# Substitutions in a minibinder against a Bacillales glutaredoxin domain protein

The target is a glutaredoxin domain-containing protein from Bacillales.

Target sequence: MAQAIVYSSTNCGFCKQLKTYLEEQNISYDERNIDENEAYREELARLGMMSVPLTLIGEKQILGFNPNRIKKALAALEAAE

Starting binder sequence: SMSLDEIYEYIYERAKEEVSPERARRIAEAVYNMAVAMALENAGAPDDDVDDLSDAEDKLYDELLDRALQLLQ

This is the structural model for those sequences.
Amino acid sequence: MAQAIVYSSTNCGFCKQLKTYLEEQNISYDERNIDENEAYREELARLGMMSVPLTLIGEKQILGFNPNRIKKALAALEAAE
Amino acid sequence: SMSLDEIYEYIYERAKEEVSPERARRIAEAVYNMAVAMALENAGAPDDDVDDLSDAEDKLYDELLDRALQLLQ
């Protein structure tokens, strides 16, 4: 299983920066582009959000591009394993 | 749509409903800076300190950020 799920859209600068960051840190992720599949937009809405990028790590949600919160969420996930 | 000053005040007032005024200011500043950066497609994450938020404050941050982005449209 990937360490993260990333909800993204096409032409999203912070989505690109987030993906680049995850790749540089060797953090595995599955991308869910909400412009390519309406079901992903519906998933985002069920999570209570309308905006991207949204990163899911374990039980944590992180809206925007925020390396500090991503590191914190990964540390918490690893501690729970 | 709201002006940037109006959005900051809205976020701050909403945050004060859930946390102390000092925590609300920190969260509102971080939310505001991220929302502006995202709306303007600025490079890089804003330089703000949100790495000591509780789990409840993390959720509050995301809710307020999502709302701020909607208001900027």

All structures and binding effects described here were predicted by computation, and none was measured.

## The third helix and the target's strands

The first mutant changed binder leucine 65 to glutamine. Leu65, in the third helix, lay against Leu63 on a target strand. Computed binding went down, and the starting design remained the parent. Gln65 still reached Leu63, but nearby, binder Asp62 lost its hydrogen bond to that residue's backbone, and target Lys60 left binder Asp55 for Asp58 and Asp62. A polar amide was probably a poorer partner for the hydrophobic target leucine.

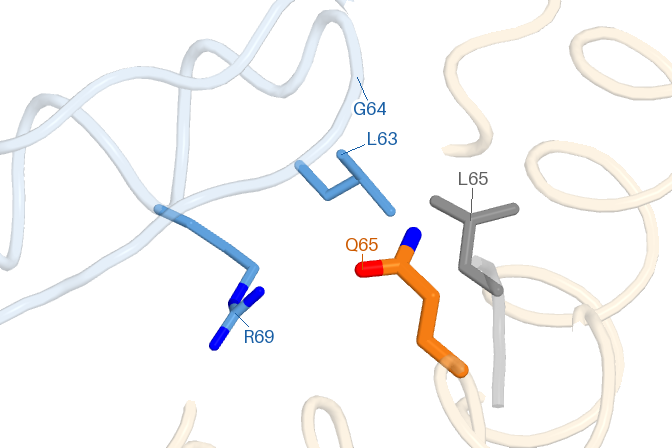
Leucine 65 to glutamine near target Leu63, Gly64 and Arg69, with the old side chain gray, the new one orange and target residues blue. Dashes in these pictures mark polar contacts in a single prediction; some don't hold up in repeat predictions, and the text doesn't count them.

Earlier in the same helix, binder Asp55 formed a salt bridge with target Lys60. The substitution of aspartate 55 to asparagine ranked far lower than the parent. No reliable binding arrangement emerged for this mutant. Asparagine has nearly the shape of aspartate but no charge, which suggested that the attraction to lysine mattered.

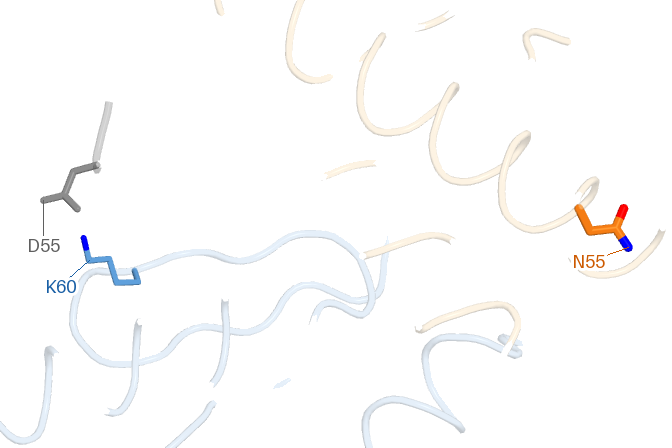
Aspartate 55 to asparagine beside target Lys60, with the mutant laid onto the parent's pose.

The next mutant changed aspartate 66 to tryptophan. Asp66, also in the binder's third helix, touched target Met49, Met50 and Leu63 and made hydrogen bonds to the backbone of Met50 and to both backbone and side chain of Ser51. The mutant came out behind in the prediction. Trp66 rested on target Gly48, Met49 and Leu63 without those hydrogen bonds, and the Asp55 salt bridge also disappeared. Added hydrophobic surface apparently could not replace a carboxylate suited to the target loop's polar groups.

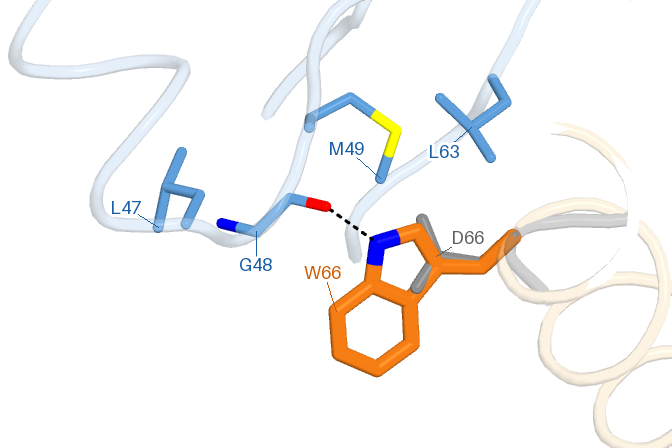
Aspartate 66 to tryptophan near target Leu47, Gly48, Met49 and Leu63, with the parent laid onto the mutant's pose.

Binder Leu65, the neighbor of target Leu63, was then altered again, this time from leucine 65 to methionine. Computed binding fell sharply, and the mutant could not be placed on the target with confidence. Methionine is hydrophobic, so polarity alone could not account for both results here. Leucine's compact, branched shape may have mattered, since glutamine and methionine are both longer and more flexible.

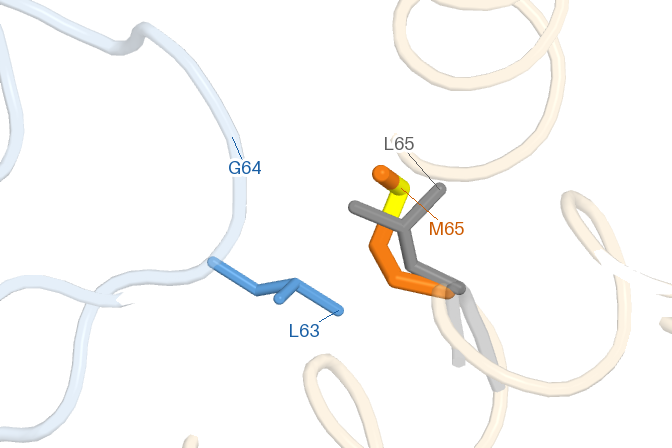
Leucine 65 to methionine near target Leu63 and Gly64.

## The second helix, the loop and the third helix

In the binder's second helix, Met34 lay against the ring of target Phe14. Changing methionine 34 to phenylalanine gave a mutant that was far inferior by the score. Phe34 met target Gly64 and Asn66 instead. Binder Ala37 also lost Phe14, and the binder's loop lost its contacts with target Gln17 and Phe65. The rigid ring seemed to disturb the fit of this whole region.

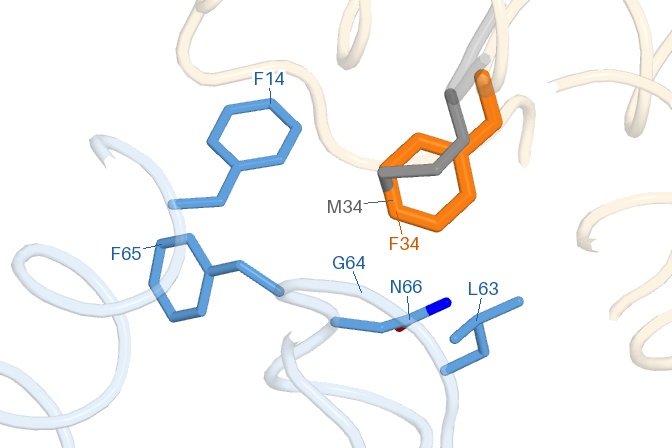
Methionine 34 to phenylalanine among target Phe14, Leu63, Gly64, Phe65 and Asn66.

A double mutant combined aspartate 62 to tyrosine with aspartate 66 to phenylalanine. Binder Asp62 touched target Leu63, hydrogen-bonded to its backbone and paired with Arg69, while Asp66 held the target loop at Met50 and Ser51. The mutant was expected to be a much weaker binder. Its position on the target was uncertain. Trading carboxylates for bulky rings plausibly broke the polar network, although the two effects could not be separated.

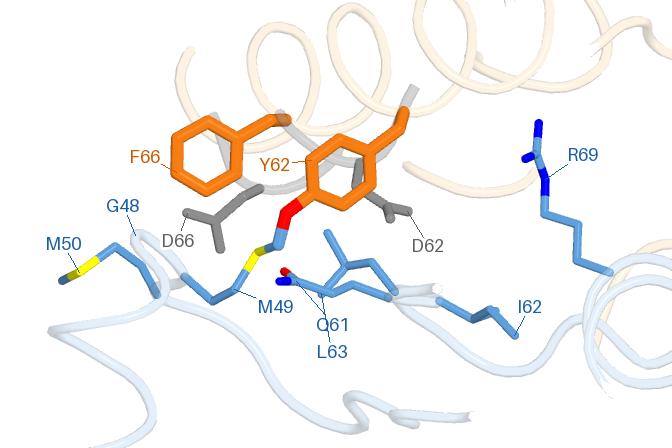
Aspartate 62 to tyrosine and aspartate 66 to phenylalanine near target Met49, Met50, Leu63 and Arg69.

Glu41, in the binder's loop, only grazed target Gly13 and Phe14. With glutamate 41 changed to leucine, the design ranked far lower. The prediction gave no dependable complex, a result that such faint contacts did not explain. Glutamate may have helped shape the loop or complemented the polar backbone nearby.

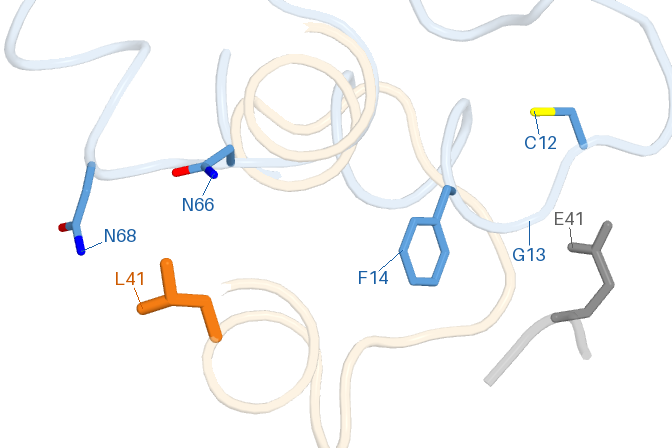
Glutamate 41 to leucine near target Cys12, Gly13 and Phe14, with the mutant laid onto the parent's pose.

Another mutant paired aspartate 47 to isoleucine with glutamate 63 to aspartate. Asp47, in the binder's loop, had no consistent target contact, and Glu63, in the third helix, just brushed target Met49. The pair came out ahead in the prediction, and this mutant became the parent. Ile47 likewise had no lasting contact, and Asp63 remained at the fringe of Met49. The contacts therefore offered no explanation, and neither substitution could be credited alone.

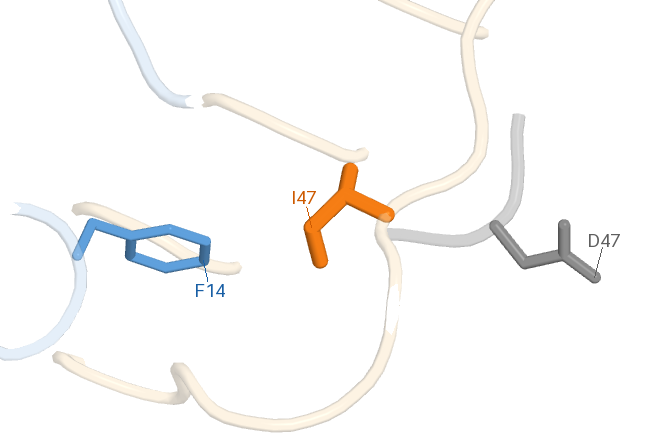
Aspartate 47 to isoleucine near target Phe14, with the preceding binder laid onto the mutant's pose.

On this new parent, leucine 69 was changed to lysine. Binder Leu69, late in the third helix, made only marginal contact with target Ser51. Computed binding dropped steeply, and no trustworthy placement was found. So light a contact said little about the cause, but a charge near target Val52 and Leu63 may have been costly, or the leucine may have supported the binder's own fold.

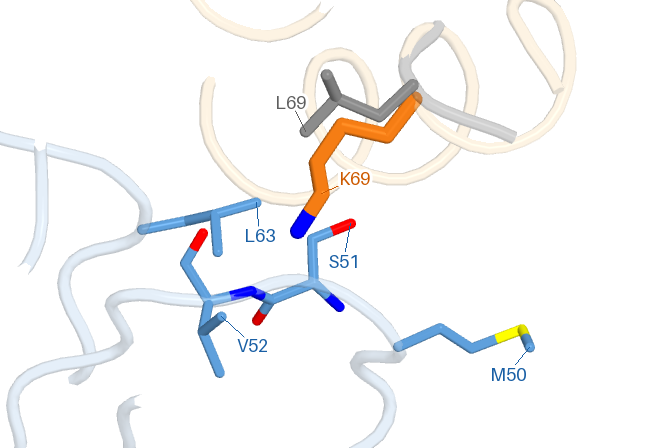
Leucine 69 to lysine near target Met50, Ser51, Val52 and Leu63, with the mutant laid onto the parent's pose.

Binder Met38, in the second helix, reached both Phe14 and Gly64 of the target. The mutant carrying methionine 38 to valine was far inferior by the score. It had no well-defined binding position. Valine was probably too short to span these residues, and its branching close to the backbone is also less favorable in a helix.

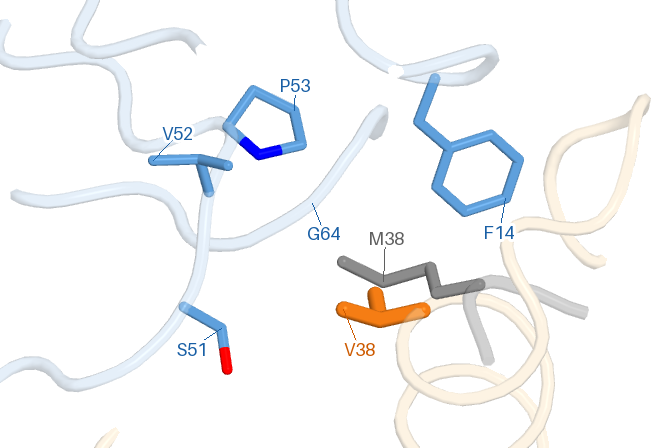
Methionine 38 to valine near target Phe14, Val52, Pro53 and Gly64.

## Around the target's Phe14 and its basic side chains

The following substitution was alanine 43 to leucine, in the binder's loop, where the parent's Ala43 touched target Phe14. Computed binding went up, and the mutant became the parent. Leu43 covered Gly13 as well as Phe14. Binder Asp49 gained contact with target Asn66 and Pro67, while binder Met34 moved from Phe14 to Phe65. The larger hydrophobic side chain likely buried more of the surface at this end of the target helix.

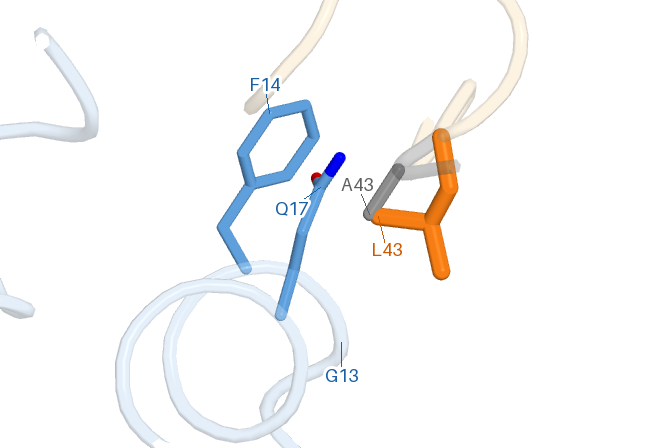
Alanine 43 to leucine beside target Gly13, Phe14 and Gln17.

Methionine 38 to phenylalanine was then combined with aspartate 55 to leucine. In the parent, Met38 lay against target Phe14 and Gly64, and Asp55 paired with target Lys60. This mutant ranked far lower, and its docking was unresolved. Losing the charge at position 55 could have been enough, as the asparagine mutant suggested, so the effect of Phe38 remained unknown.

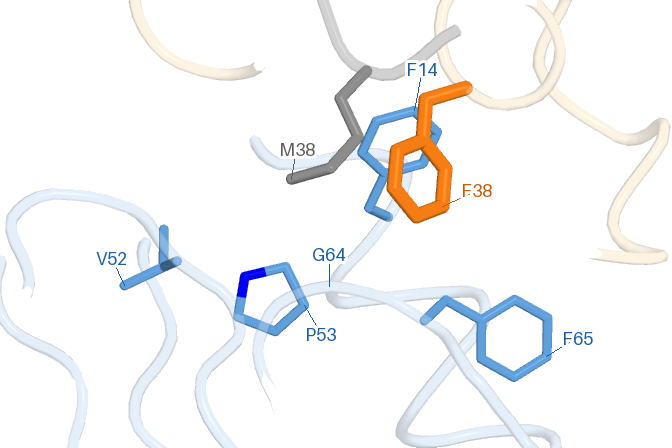
Methionine 38 to phenylalanine near target Phe14, Val52, Pro53, Gly64 and Phe65.

Asp58, in the binder's third helix, lay against target Arg69 and formed salt bridges with it and with Lys72. Changing aspartate 58 to glutamate gave a design expected to be a stronger binder, and it became the parent. Glu58 kept only the Lys72 bridge. In the binder's loop, Ile47 replaced Asp49 against target Asn66 and Pro67, and Leu43 gained a backbone hydrogen bond to target Gln17, while Met34 loosened from target Phe65. The longer side chain may have preserved the charge pairing while letting the loop settle more favorably.

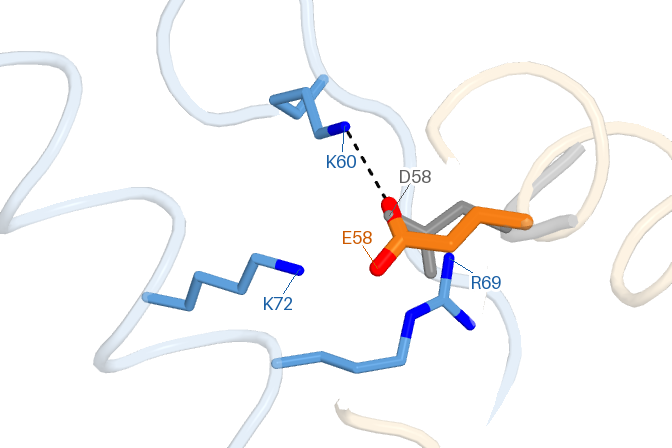
Aspartate 58 to glutamate near target Lys60, Arg69 and Lys72.

The next mutant carried aspartate 62 to tyrosine and leucine 69 to methionine. Binder Asp62 linked target Arg69 and the Leu63 backbone, whereas Leu69 scarcely reached target Ser51. The mutant fell far behind in the prediction. Tyr62 lay on target Ile62 and Leu63 without aspartate's polar bonds, and Met69 made fuller contact with Ser51. Target Lys72 switched from binder Glu58 to Asp51, and binder Ile47 left Asn66 and Pro67 for Phe14. Loss of the Asp62 bonds was a plausible cause, but neither substitution was tested alone.

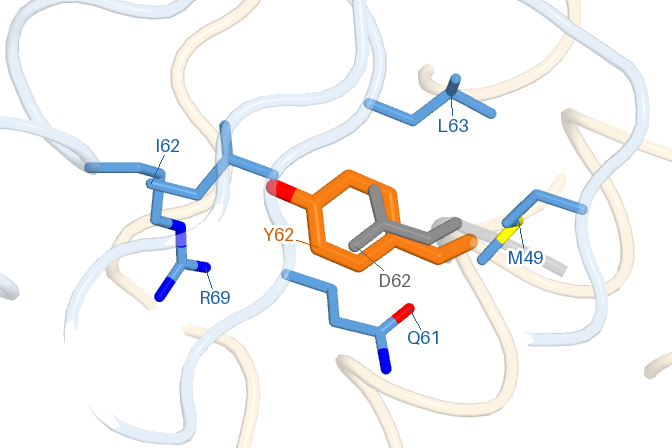
Aspartate 62 to tyrosine near target Met49, Gln61, Ile62, Leu63 and Arg69.

Methionine 34 to phenylalanine was tried again in the current parent, where Met34 only skimmed target Phe65. Computed binding went down, though less severely than before. This time Phe34 touched target Phe14, Gly64 and Phe65. Broader contact did not bring a better prediction, perhaps because flexible methionine fitted this space with less strain in both parents.

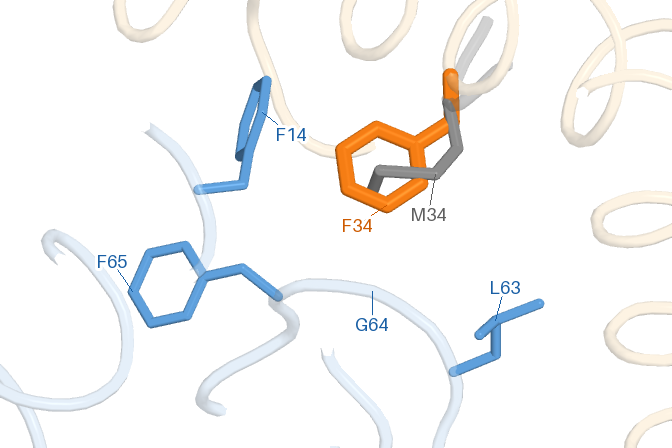
Methionine 34 to phenylalanine among target Phe14, Leu63, Gly64 and Phe65.

Aspartate 55 to leucine was also made by itself, at the binder's salt bridge to target Lys60. The mutant was expected to be a far weaker binder, and it could not be docked convincingly. This substitution was thus enough to do the damage without Phe38. Both neutral replacements at position 55 pointed to a need for negative charge.

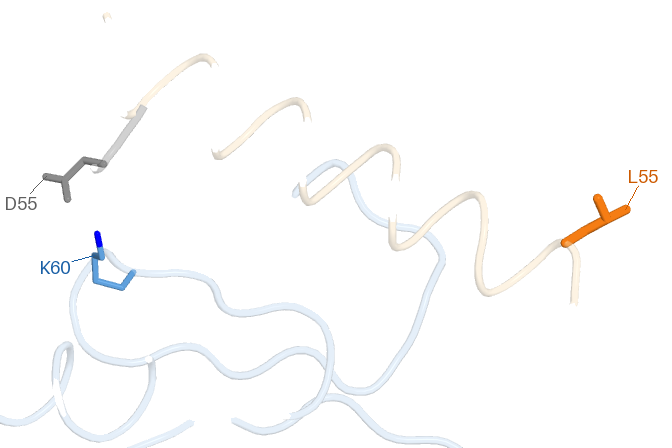
Aspartate 55 to leucine beside target Lys60, with the mutant laid onto the parent's pose.

## The whole interface

The best design was the Glu58 mutant, which also carried Leu43, Ile47 and Asp63. It ranked far higher than the starting design, and its interface was predicted with confidence.

Final binder sequence: SMSLDEIYEYIYERAKEEVSPERARRIAEAVYNMAVAMALENLGAPIDDVDDLSDAEEKLYDDLLDRALQLLQ

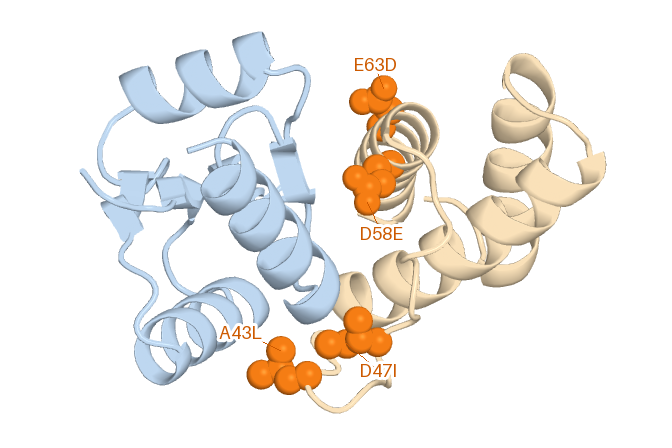
The final complex, with the target pale blue, the binder pale orange and side chains that differ from the start as orange spheres.

The predictions favored acidic side chains along the binder's third helix: Asp55 for target Lys60, Glu58 for Lys72, Asp62 for Arg69 and the Leu63 backbone, and Asp66 for the loop at Met50 and Ser51. The evidence was clearest at position 55, while Asp62 was replaced only in double mutants.

Hydrophobic contacts called for particular shapes. The predictions favored binder Leu65 against target Leu63, Met38 across Phe14 and Gly64, and Leu43 over Gly13 and Phe14. Binder Ile47 came to rest on target Phe65, Asn66 and Pro67, although its own contribution was never isolated. Binder Glu41 ultimately hydrogen-bonded to the backbone of target Gly13.

The predictions argued against neutralizing the third helix's interface acids, shortening Met38 to valine, or placing aromatic rings at binder positions 34 and 66, and probably 62. They also favored keeping binder Glu41 and Leu69, whose slight contacts at the time of substitution gave little warning of how far computed binding would fall.